# Acyl-CoA Thioesterase 2 and a Three-Helix Minibinder: A Case Study in Recognition

The target is bacterial acyl-CoA thioesterase 2; the sequence shown may be a single domain of it.

Target sequence: MSNVLQSLLTLLQLEKIDETRFRGQSQSLGLKQLFGGQVIGQALSAAKQTVLPERRVHLCHSYFLRPGDGTQPVDYEVETIRDGNSFSTRRVSAYQNRQKLFYMTASYQSDEPGFDHQMPSMPDVPQPESLISETEIARKMAQFLPGGLNNPFCQEMPLEIRPVKLYPMHKAEVDKPVRYAWFKANGDMPNDLGIHKYLLGYASDFHFLLTALQPHGVALFQPGMQVATIDHSIWFHRPFRLDDWILYAVDSPSASGARGFVRGQFFTRQGLLIASTAQEGVIRLHQNEAL

Starting minibinder, the first parent sequence: MREEVIKELKELLKDIEEFKEYVKNEDPSENEKEFQEEAIEILETIIELVKEAMESDKDEEELKSEYKMLEQMFYILVKRYLQ

A model of the two together, with the target as the first chain:
Amino acid sequence: MSNVLQSLLTLLQLEKIDETRFRGQSQSLGLKQLFGGQVIGQALSAAKQTVLPERRVHLCHSYFLRPGDGTQPVDYEVETIRDGNSFSTRRVSAYQNRQKLFYMTASYQSDEPGFDHQMPSMPDVPQPESLISETEIARKMAQFLPGGLNNPFCQEMPLEIRPVKLYPMHKAEVDKPVRYAWFKANGDMPNDLGIHKYLLGYASDFHFLLTALQPHGVALFQPGMQVATIDHSIWFHRPFRLDDWILYAVDSPSASGARGFVRGQFFTRQGLLIASTAQEGVIRLHQNEAL
Amino acid sequence: MREEVIKELKELLKDIEEFKEYVKNEDPSENEKEFQEEAIEILETIIELVKEAMESDKDEEELKSEYKMLEQMFYILVKRYLQ
């Protein structure tokens, strides 16, 4: 199916260096800087290789310590923190050129039954079939351009994304601090549900923090704008597949002190809550004349 | 009304020209120069399509459909340029 999806899935299958060290290649999608979502997905995959096969990730907490180079591989070191009767805890550190870029703590659990409830309903939003896909628009653009689908602005992406609203990045509009988008893998997915979780981790950072800018009437590219993720947390609640449509519902309950806080919920089309997220990052507008 | 869609096309045109100026004023590295030039060419193509739509005989329904397409093309270009 999609070559770009298969390339990303291959990147999630890290080279094993030894029992605790792994190497992940980087996918250049026109980005110079290493995408945080790639590192999250690869770190989860690396840690999984150090736990019992039946233990599956149910949460992770990550810090982004410095930017990485999207043209170079990433080295992962996995530390065993604990192996209990049902739970395993791992710490993953990611490096380039002996500099730590990122670290994560993650927990893996054996399946077990228990209490079950879900408080939130899925937001009332249009179905993905009524929304325009980024893939469809890129194909339409290709019709007007020399090079067609070989044009770098028209290439397929690993995820089909359908935002409920076009959230403009080019102009200063005031909007409520909420954002909705449907996500689906752009092609066939394997039956290993672990890979679906790693790809959801990859997806969970797309435009997440930007939700915190929406009430403030700023453009992303205006001079002095600084946006940078500090941390990112994911809790996986229930089984899911990413070759089905998944809604990402995001809000920003707070911005203060040059930080924005965002939280998210992932729902299946049927309204099942399959994951929750939270992130804080820098959202700062520098005054250039004062240095 | 058709006049409301023309107004939206004029606003879109203004936004596209403003972003094109932003792209032109960047100082790219050697590897980014081709990407910048390609973005400018696409922006100029979208500008031409917006102007053609505003000057066309299309009815309100056709013009709304074309406006949505052009807005979405611009959105995707901006997103991919800023990634």
């Amino acid at each position: 199916m999609s070559n770009v999806l298969q390339s990303l899935l291959t990147l999630l299958q890290l080279e094993k260096i030894d029992e605790t060290r792994f190497r992940g290649q980087s996918q250049s999608l026109g980005l110079k800087q290493l995408f945080g979502g790639q590192v999250i997905g690869q770190a989860l995959s690396a840690a999984k290789q150090t736990v019992l096969p039946e233990r599956r990730v149910h949460l992770c907490h990550s810090y982004f310590l410095r930017p990485g180079d999207g043209t170079q591989p990433v080295d992962y070191e996995v530390e065993t923190i604990r192996d209990g009767n049902s739970f395993s805890t791992r710490r993953v550190s990611a490096y380039q050129n002996r500099q730590k870029l990122f670290y994560m703590t993650a927990s893996y659990q054996s399946d077990e039954p228990g209490f079950d409830h879900q408080m939130p309903s899925m937001p009332d939003v249009p179905q993905p079939e009524s929304l325009i896909s980024e893939t469809e628009i890129a194909r339409k653009m290709a019709q007007f351009l020399p090079g067609g689908l070989n044009n770098p602005f028209c290439q397929e992406m690993p995820l089909e994304i359908r935002p409920v609203k076009l959230y403009p990045m080019h102009k200063a509009e005031v909007d409520k601090p909420v954002r909705y988008a449907w996500f689906k893998a752009n092609g066939d997915m394997p039956n290993d549900l672990g890979i679906h979780k790693y790809l959801l981790g990859y997806a969970s950072d797309f435009h997440f923090l930007l939700t915190a800018l929406q009430p403030h009437g700023v453009a992303l590219f205006q001079p002095g704008m600084q946006v940078a993720t500090i941390d990112h947390s994911i809790w996986f609640h229930r089984p899911f597949r990413l070759d089905d449509w998944i809604l990402y519902a995001v809000d920003s309950p707070s911005a203060s002190g040059a930080r924005g806080f965002v939280r998210g919920q992932f729902f299946t089309r049927q309204g099942l809550l399959i994951a929750s997220t939270a992130q804080e990052g820098v959202i700062r507008l520098h005054q250039n004349e004062a240095l | 009304m058709r006049e409301e869609v023309i107004k939206e096309l004029k606003e879109l045109l203004k936004d596209i020209e403003e972003f094109k100026e932003y792209v032109k004023n960047e100082d790219p590295s050697e590897n980014e120069k081709e990407f910048q030039e390609e973005a400018i060419e696409i922006l100029e193509t979208i500008i031409e399509l917006v102007k053609e739509a505003m000057e066309s005989d299309k009815d309100e329904e056709e013009l709304k459909s074309e406006y949505k397409m052009l807005e979405q093309m611009f959105y995707i270009l901006v997103k991919r340029y800023l990634q």

Every structure and every outcome described here is computed, not measured, so all statements about binding are predictions.

## 1. Trial 1: E38S

The mutation E38S, in helix 2 of the binder, leaves predicted binding about unchanged, and the parent sequence stays as it was. In the parent, Glu38 hydrogen-bonds to the target's Asn151 and lies against target Asn151 and Phe153. Ser38 loses Asn151 but keeps Phe153 and adds the target's Pro152. Elsewhere, binder Tyr75 gains target Met169 while binder Leu82 loses it. The small, polar serine is apparently tolerated here, perhaps because contact with Phe153 survives.

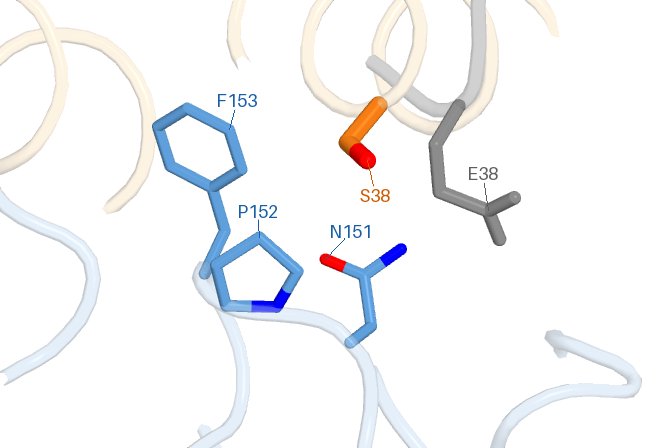
Close-up of E38S, with the old side chain in gray, the new one in orange and target residues Asn151, Pro152 and Phe153 in blue. Here and below, any dashes link polar atoms that lie close in one sampled model; the description keeps to bonds found in a majority of the models.

## 2. Trial 2: A39V

A39V, also in helix 2, is predicted to weaken binding, so the mutation is not kept. Both the old alanine and the new valine touch the target's Phe153. The differences lie in the neighbours: binder Glu38 no longer rests against target Asn151 and Phe153, and binder Tyr81 loses Phe153 as well. Valine is larger than alanine, and the extra bulk may disturb the side chains around it.

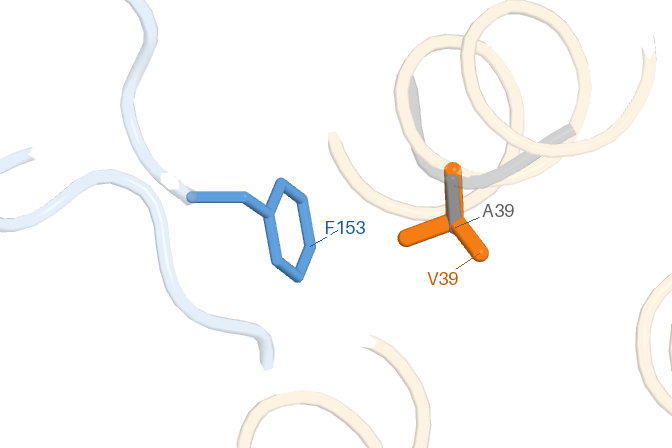
Close-up of A39V near the target's Phe153, with the old binder laid onto the new pose.

## 3. Trial 3: F35L and Y81R

This trial joins F35L in helix 2 to Y81R in helix 3. The modelled interaction gets much weaker, and the parent sequence is retained. Phe35 and Tyr81 both lie against the target's Phe153 in the parent. Leu35 has only a marginal contact with target Gly30, and Arg81 only a marginal one with Phe153. Binder Glu38 also loses Asn151, while Val78 exchanges target His170 for Phe221 and Lys79 gains Phe206. Losing two aromatic side chains beside Phe153 probably matters, but the trial cannot divide the blame between them.

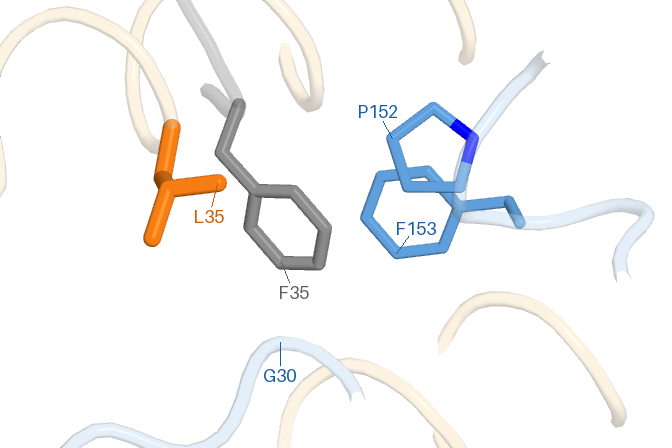
Close-up of F35L with the target's Gly30, Pro152 and Phe153.

## 4. Trial 4: Y81V

Y81V changes helix 3 alone, and predicted binding weakens; the parent sequence is unchanged. Tyr81 touches the target's Phe153, and Val81 touches both Phe153 and Leu31. Binder Phe35 also gains Leu31, the backbone of binder Leu82 forms a hydrogen bond to target Lys32, and Gln83 moves from target Leu31 to Leu29. Against these gains, binder Val78 loses target His170. The contacts do not readily account for the result, though valine's smaller, non-aromatic side chain may be a poorer partner for Phe153.

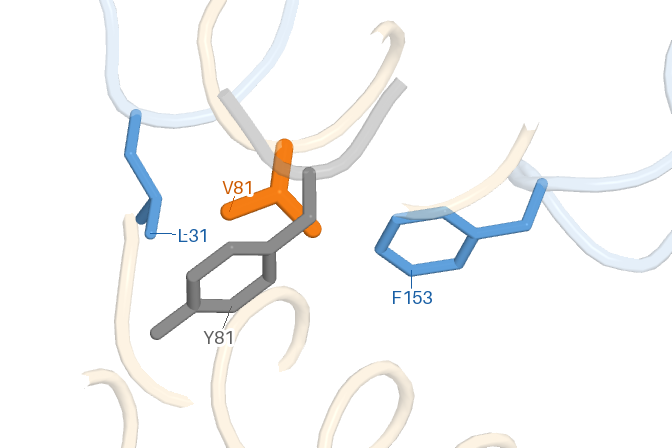
Close-up of Y81V with the target's Leu31 and Phe153.

## 5. Trial 5: D15L and F35Y

Here D15L in helix 1 is combined with F35Y in helix 2. The pair is predicted to weaken binding greatly, and neither mutation is carried forward. Asp15 forms a salt bridge with the target's Lys171 and lies against His170; Leu15 keeps only His170. Tyr35 retains target Phe153 and adds Pro152, while binder Val78 loses His170. The missing charge pair with Lys171 is a likely contributor, although the two mutations were not modelled separately.

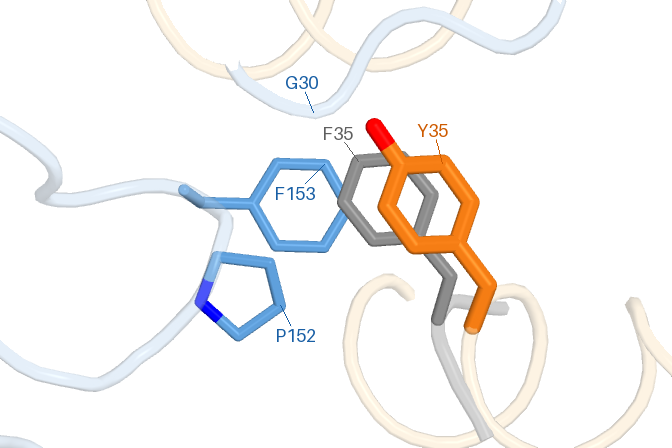
Close-up of F35Y with the target's Gly30, Pro152 and Phe153.

## 6. Trial 6: D15N and F19Q

Both mutations, D15N and F19Q, fall in helix 1. The modelled interaction becomes far weaker, and the parent sequence stands. In the parent, Asp15 pairs with the target's Lys171 and touches His170, while Phe19 lies against target Phe221. The variant's predicted placement is too uncertain for its new contacts to be read. Asparagine has no charge to offer Lys171, and glutamine is polar where phenylalanine met another aromatic ring; either change, or both, could be responsible.

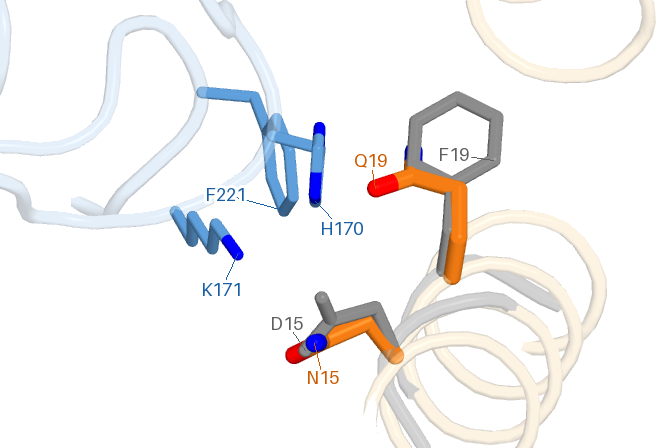
Close-up of D15N and F19Q, with the variant laid onto the earlier design's pose, near the target's His170, Lys171 and Phe221.

## 7. Trial 7: R80F

R80F, a single mutation in helix 3, makes predicted binding much weaker and is not retained. The side chain of Arg80 hydrogen-bonds to the backbone of the target's Phe153 and Gln155 and also lies against Phe153 and Met157. With Phe80, the model no longer places the binder reliably, so no replacement contacts can be described. A phenylalanine side chain cannot form those hydrogen bonds, which is a plausible reason for the loss.

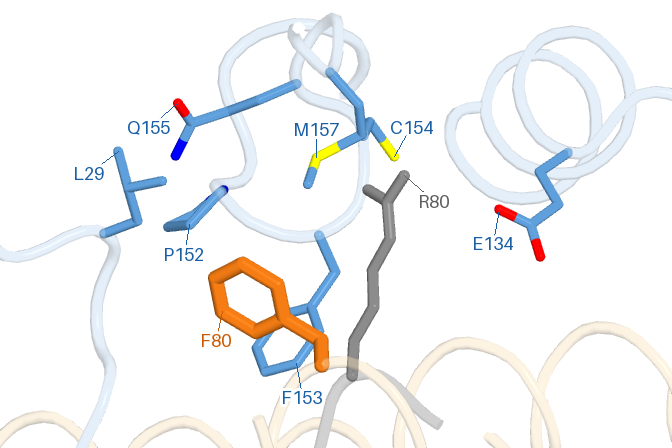
Close-up of R80F with the target's Leu29, Glu134, Pro152, Phe153, Cys154, Gln155 and Met157.

## 8. Trial 8: M73F

M73F, in helix 3, is predicted to strengthen binding, and the sequence carrying Phe73 becomes the new parent. Met73 and Phe73 touch the same target residues: Lys140, Met141 and Phe144. Around them, binder Met69 gains target Phe144, Tyr75 gains a hydrogen bond to Glu134, and Lys79 gains Phe206. Binder Ile76 loses Met141, and Leu82 loses Met169. The aromatic ring may suit this largely apolar patch better than methionine does.

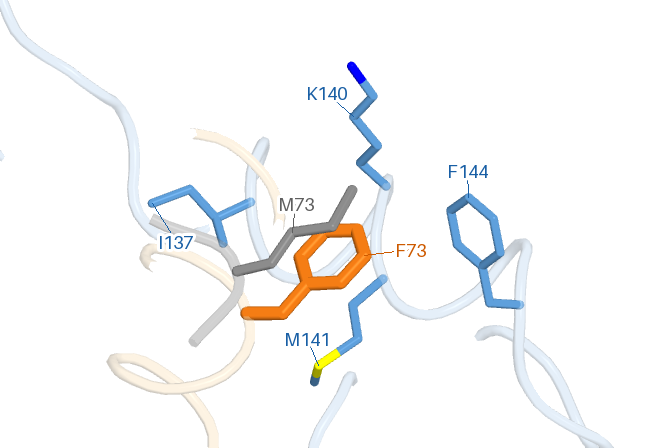
Close-up of M73F with the target's Ile137, Lys140, Met141 and Phe144.

## 9. Trial 9: F74Y

F74Y, next door in helix 3, brings no real change in predicted binding, so the parent sequence with Phe73 remains. Phe74 and Tyr74 both rest against the target's His170. The only other difference is that binder Lys79 loses target Phe206. Since tyrosine keeps the aromatic ring, the similar outcome is unsurprising.

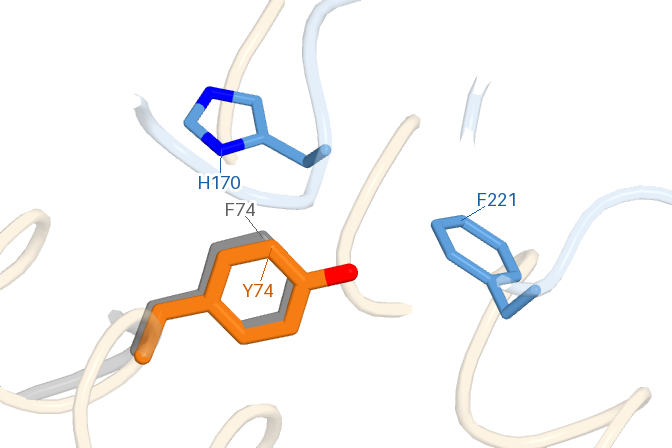
Close-up of F74Y with the target's His170 and Phe221.

## 10. Trial 10: F73A and Y75L

F73A and Y75L both alter helix 3. Together they weaken the modelled interaction, and the parent sequence is kept. Phe73 touches the target's Lys140, Met141 and Phe144; Ala73 reaches only Met141. Tyr75 hydrogen-bonds to target Glu134 and lies against Glu134 and Leu166, whereas Leu75 keeps Leu166 and adds Pro168 and His170.

Other binder residues shift too. Glu41 gains target Pro146, Thr45 gains Phe144 and Met69 gains Met141, but Phe35 loses Phe153 and Glu38 loses Asn151. Alanine's small size and leucine's inability to hydrogen-bond through its side chain may both contribute.

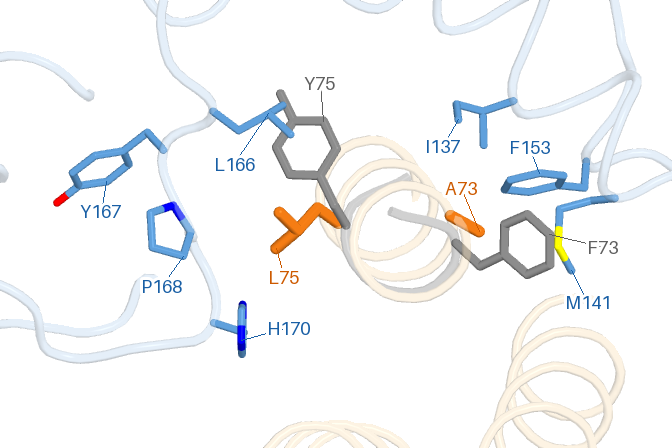
Close-up of F73A and Y75L with the target's Ile137, Met141, Phe153, Leu166, Tyr167, Pro168 and His170.

## 11. Trial 11: K79V and R80M

K79V and R80M replace neighbouring basic residues in helix 3. Predicted binding falls sharply, and the parent sequence is unchanged. Lys79 has a salt bridge with the target's Glu134 and also touches Met169, Phe206 and His207; Val79 keeps only Met169 and His207. Arg80 gives up its hydrogen bonds to the backbone of target Phe153 and Gln155, and Met80 retains contact with Phe153 alone.

Elsewhere, binder Phe73 gains target Ile137, Met69 loses Phe144 and Tyr75 loses its hydrogen bond to Glu134. The loss of two positive charges and their polar contacts probably underlies the drop, with the share of each unresolved.

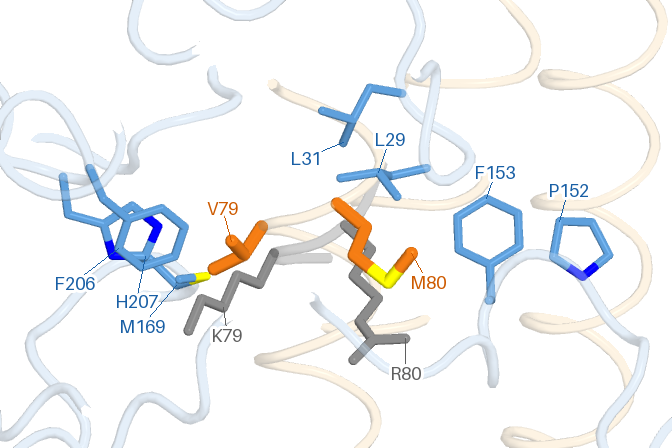
Close-up of K79V and R80M with the target's Leu29, Leu31, Pro152, Phe153, Met169, Phe206 and His207.

## 12. Trial 12: F35I

Made alone in helix 2, F35I leaves the modelled interaction about as strong as before, and the parent sequence stays. Phe35 lies against the target's Gly30, Leu31 and Phe153. Ile35 gives up Gly30 and Leu31, keeps Phe153 and gains Pro152; binder Met69 also loses target Lys140. Isoleucine is still apolar, which may be enough beside Phe153.

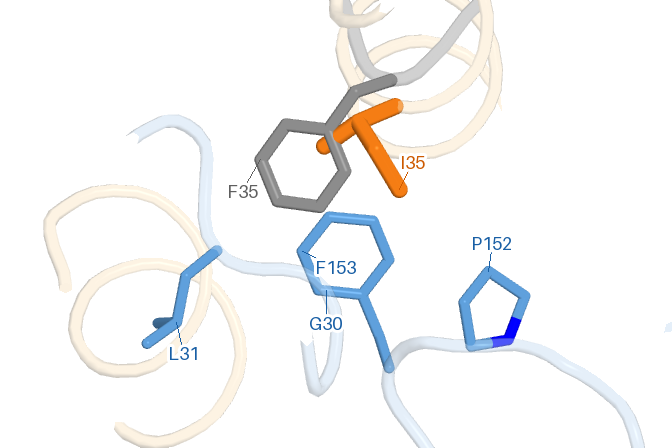
Close-up of F35I with the target's Gly30, Leu31, Pro152 and Phe153.

## 13. Trial 13: Y75K

Y75K, in helix 3, is predicted to weaken binding, and Tyr75 remains in the parent sequence. Tyr75 hydrogen-bonds to the target's Glu134 and touches Glu134 and Leu166. Lys75 loses Glu134, keeps Leu166 and adds Pro168. Binder Phe35 gains target Pro152, Glu41 gains Pro146 and Ile42 gains Asn151, while Glu38 loses both Asn151 and Phe153. Losing the aromatic ring and its hydrogen-bonding hydroxyl may cost more than these gains return.

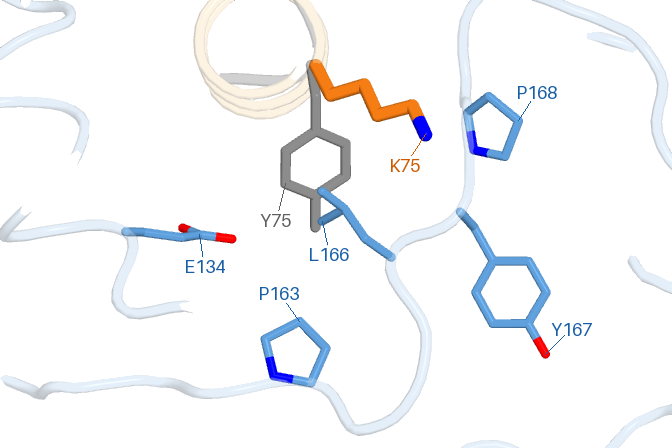
Close-up of Y75K with the target's Glu134, Pro163, Leu166, Tyr167 and Pro168.

## 14. Trial 14: E32R and F35I

In helix 2, E32R is joined to F35I. Predicted binding is essentially level with the parent sequence, which is kept. Glu32 touches the target's Lys32; Arg32 still does, and its side chain hydrogen-bonds to the backbone of target Gly30. Ile35 again exchanges Gly30 and Leu31 for Pro152 while holding Phe153. Binder Asn31 gains target Thr71, and Lys79 loses Phe206. The new hydrogen bond may offset placing arginine beside the like-charged Lys32.

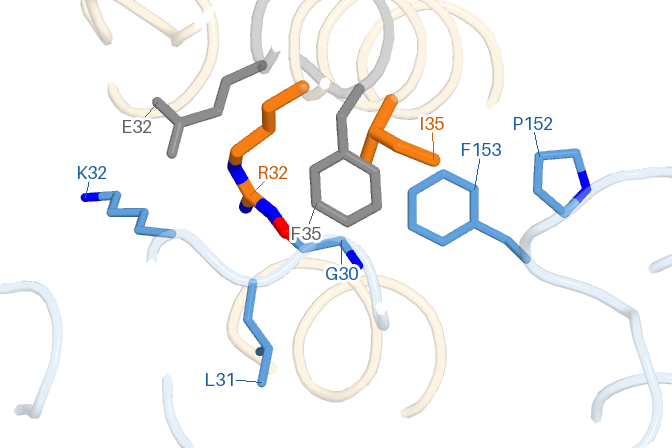
Close-up of E32R and F35I with the target's Gly30, Leu31, Lys32, Pro152 and Phe153.

## 15. Trial 15: E32Y and F73V

E32Y in helix 2 accompanies F73V in helix 3, and the modelled interaction gets much weaker. The parent sequence stands. Tyr32 still touches the target's Lys32, and its side chain hydrogen-bonds to the backbone of Lys32 and Gln33. Val73 keeps target Met141 and Phe144 but loses Lys140. Binder Ile76 gains Met141, whereas Met69 loses Phe144, Glu38 no longer lies against Asn151, and Tyr75 loses its hydrogen bond to Glu134. Valine's smaller, non-aromatic side chain may fill this patch less well, though E32Y could also contribute.

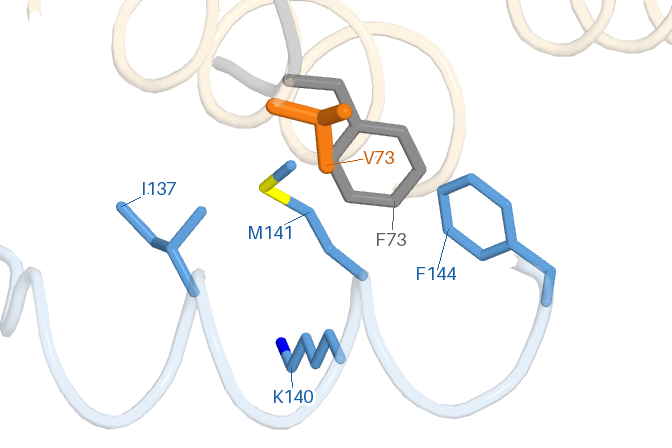
Close-up of F73V with the target's Ile137, Lys140, Met141 and Phe144.

## 16. Trial 16: I76L and L82A

I76L and L82A both lie in helix 3. Together they are predicted to strengthen binding, and both enter the new parent sequence. Ile76 touches the target's Glu134 and Ile137; Leu76 keeps Ile137, leaves Glu134 and gains Ala138 and Met141. Leu82 touches target Leu220 and Phe221, while Ala82 keeps Phe221 and exchanges Leu220 for Met169. In helix 1, binder Phe19 gains target His170, and Tyr22 gains Gln222 and Pro223. Leucine's added apolar contacts may help, but the trial does not show which mutation matters more.

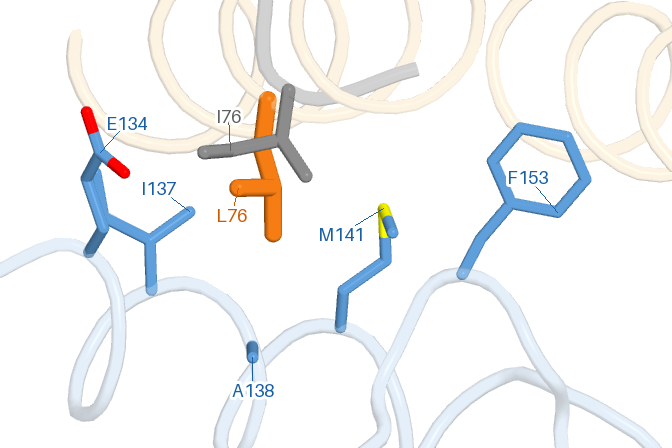
Close-up of I76L with the target's Glu134, Ile137, Ala138, Met141 and Phe153.

## The Best Design

The last parent sequence is the best overall. It carries M73F, I76L and L82A, and its predicted binding is far stronger than that of the starting design.

Final sequence: MREEVIKELKELLKDIEEFKEYVKNEDPSENEKEFQEEAIEILETIIELVKEAMESDKDEEELKSEYKMLEQFFYLLVKRYAQ

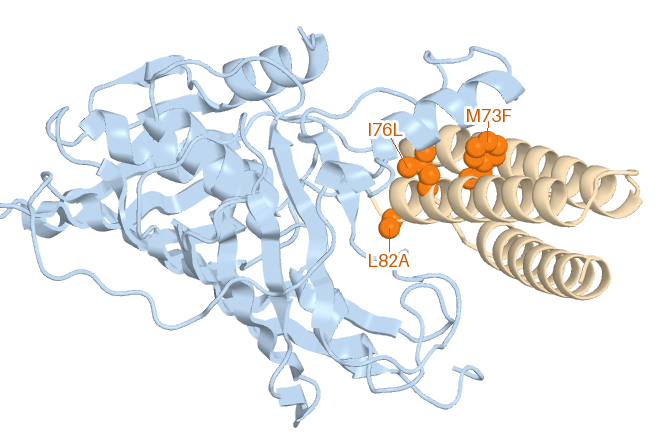
The whole final complex, with the target in pale blue, the binder in pale orange and the side chains that differ from the start as orange spheres.

## What This Target Wants from a Binder

The predictions favor a binder whose helix 3 carries much of the interface. Position 73 favors a large aromatic side chain against the target's Lys140, Met141 and Phe144: phenylalanine improves on methionine, and alanine and valine both fare worse, though each arrived with another mutation. Position 75 favors tyrosine near target Glu134 and Leu166. Position 80 favors arginine, which reaches the backbone of target Phe153 and Gln155. Lysine at 79 suits Glu134, but its value was tested only alongside a change at 80. Tyrosine at 81 is preferred to valine beside Phe153.

At positions 76 and 82, leucine and alanine work well as a pair. In helix 1, the predictions favor keeping Asp15 opposite target Lys171 and Phe19 against Phe221, with less certainty because neither was changed alone.

Helix 2 is more forgiving. Position 35 accepts isoleucine, position 38 accepts serine, and arginine at 32 is tolerated alongside Ile35. Position 39 favors small alanine over valine.

What to avoid, then, is discarding the charged or hydrogen-bonding groups at 15, 75, 79 and 80, shrinking the side chain at 73, or adding bulk at 39.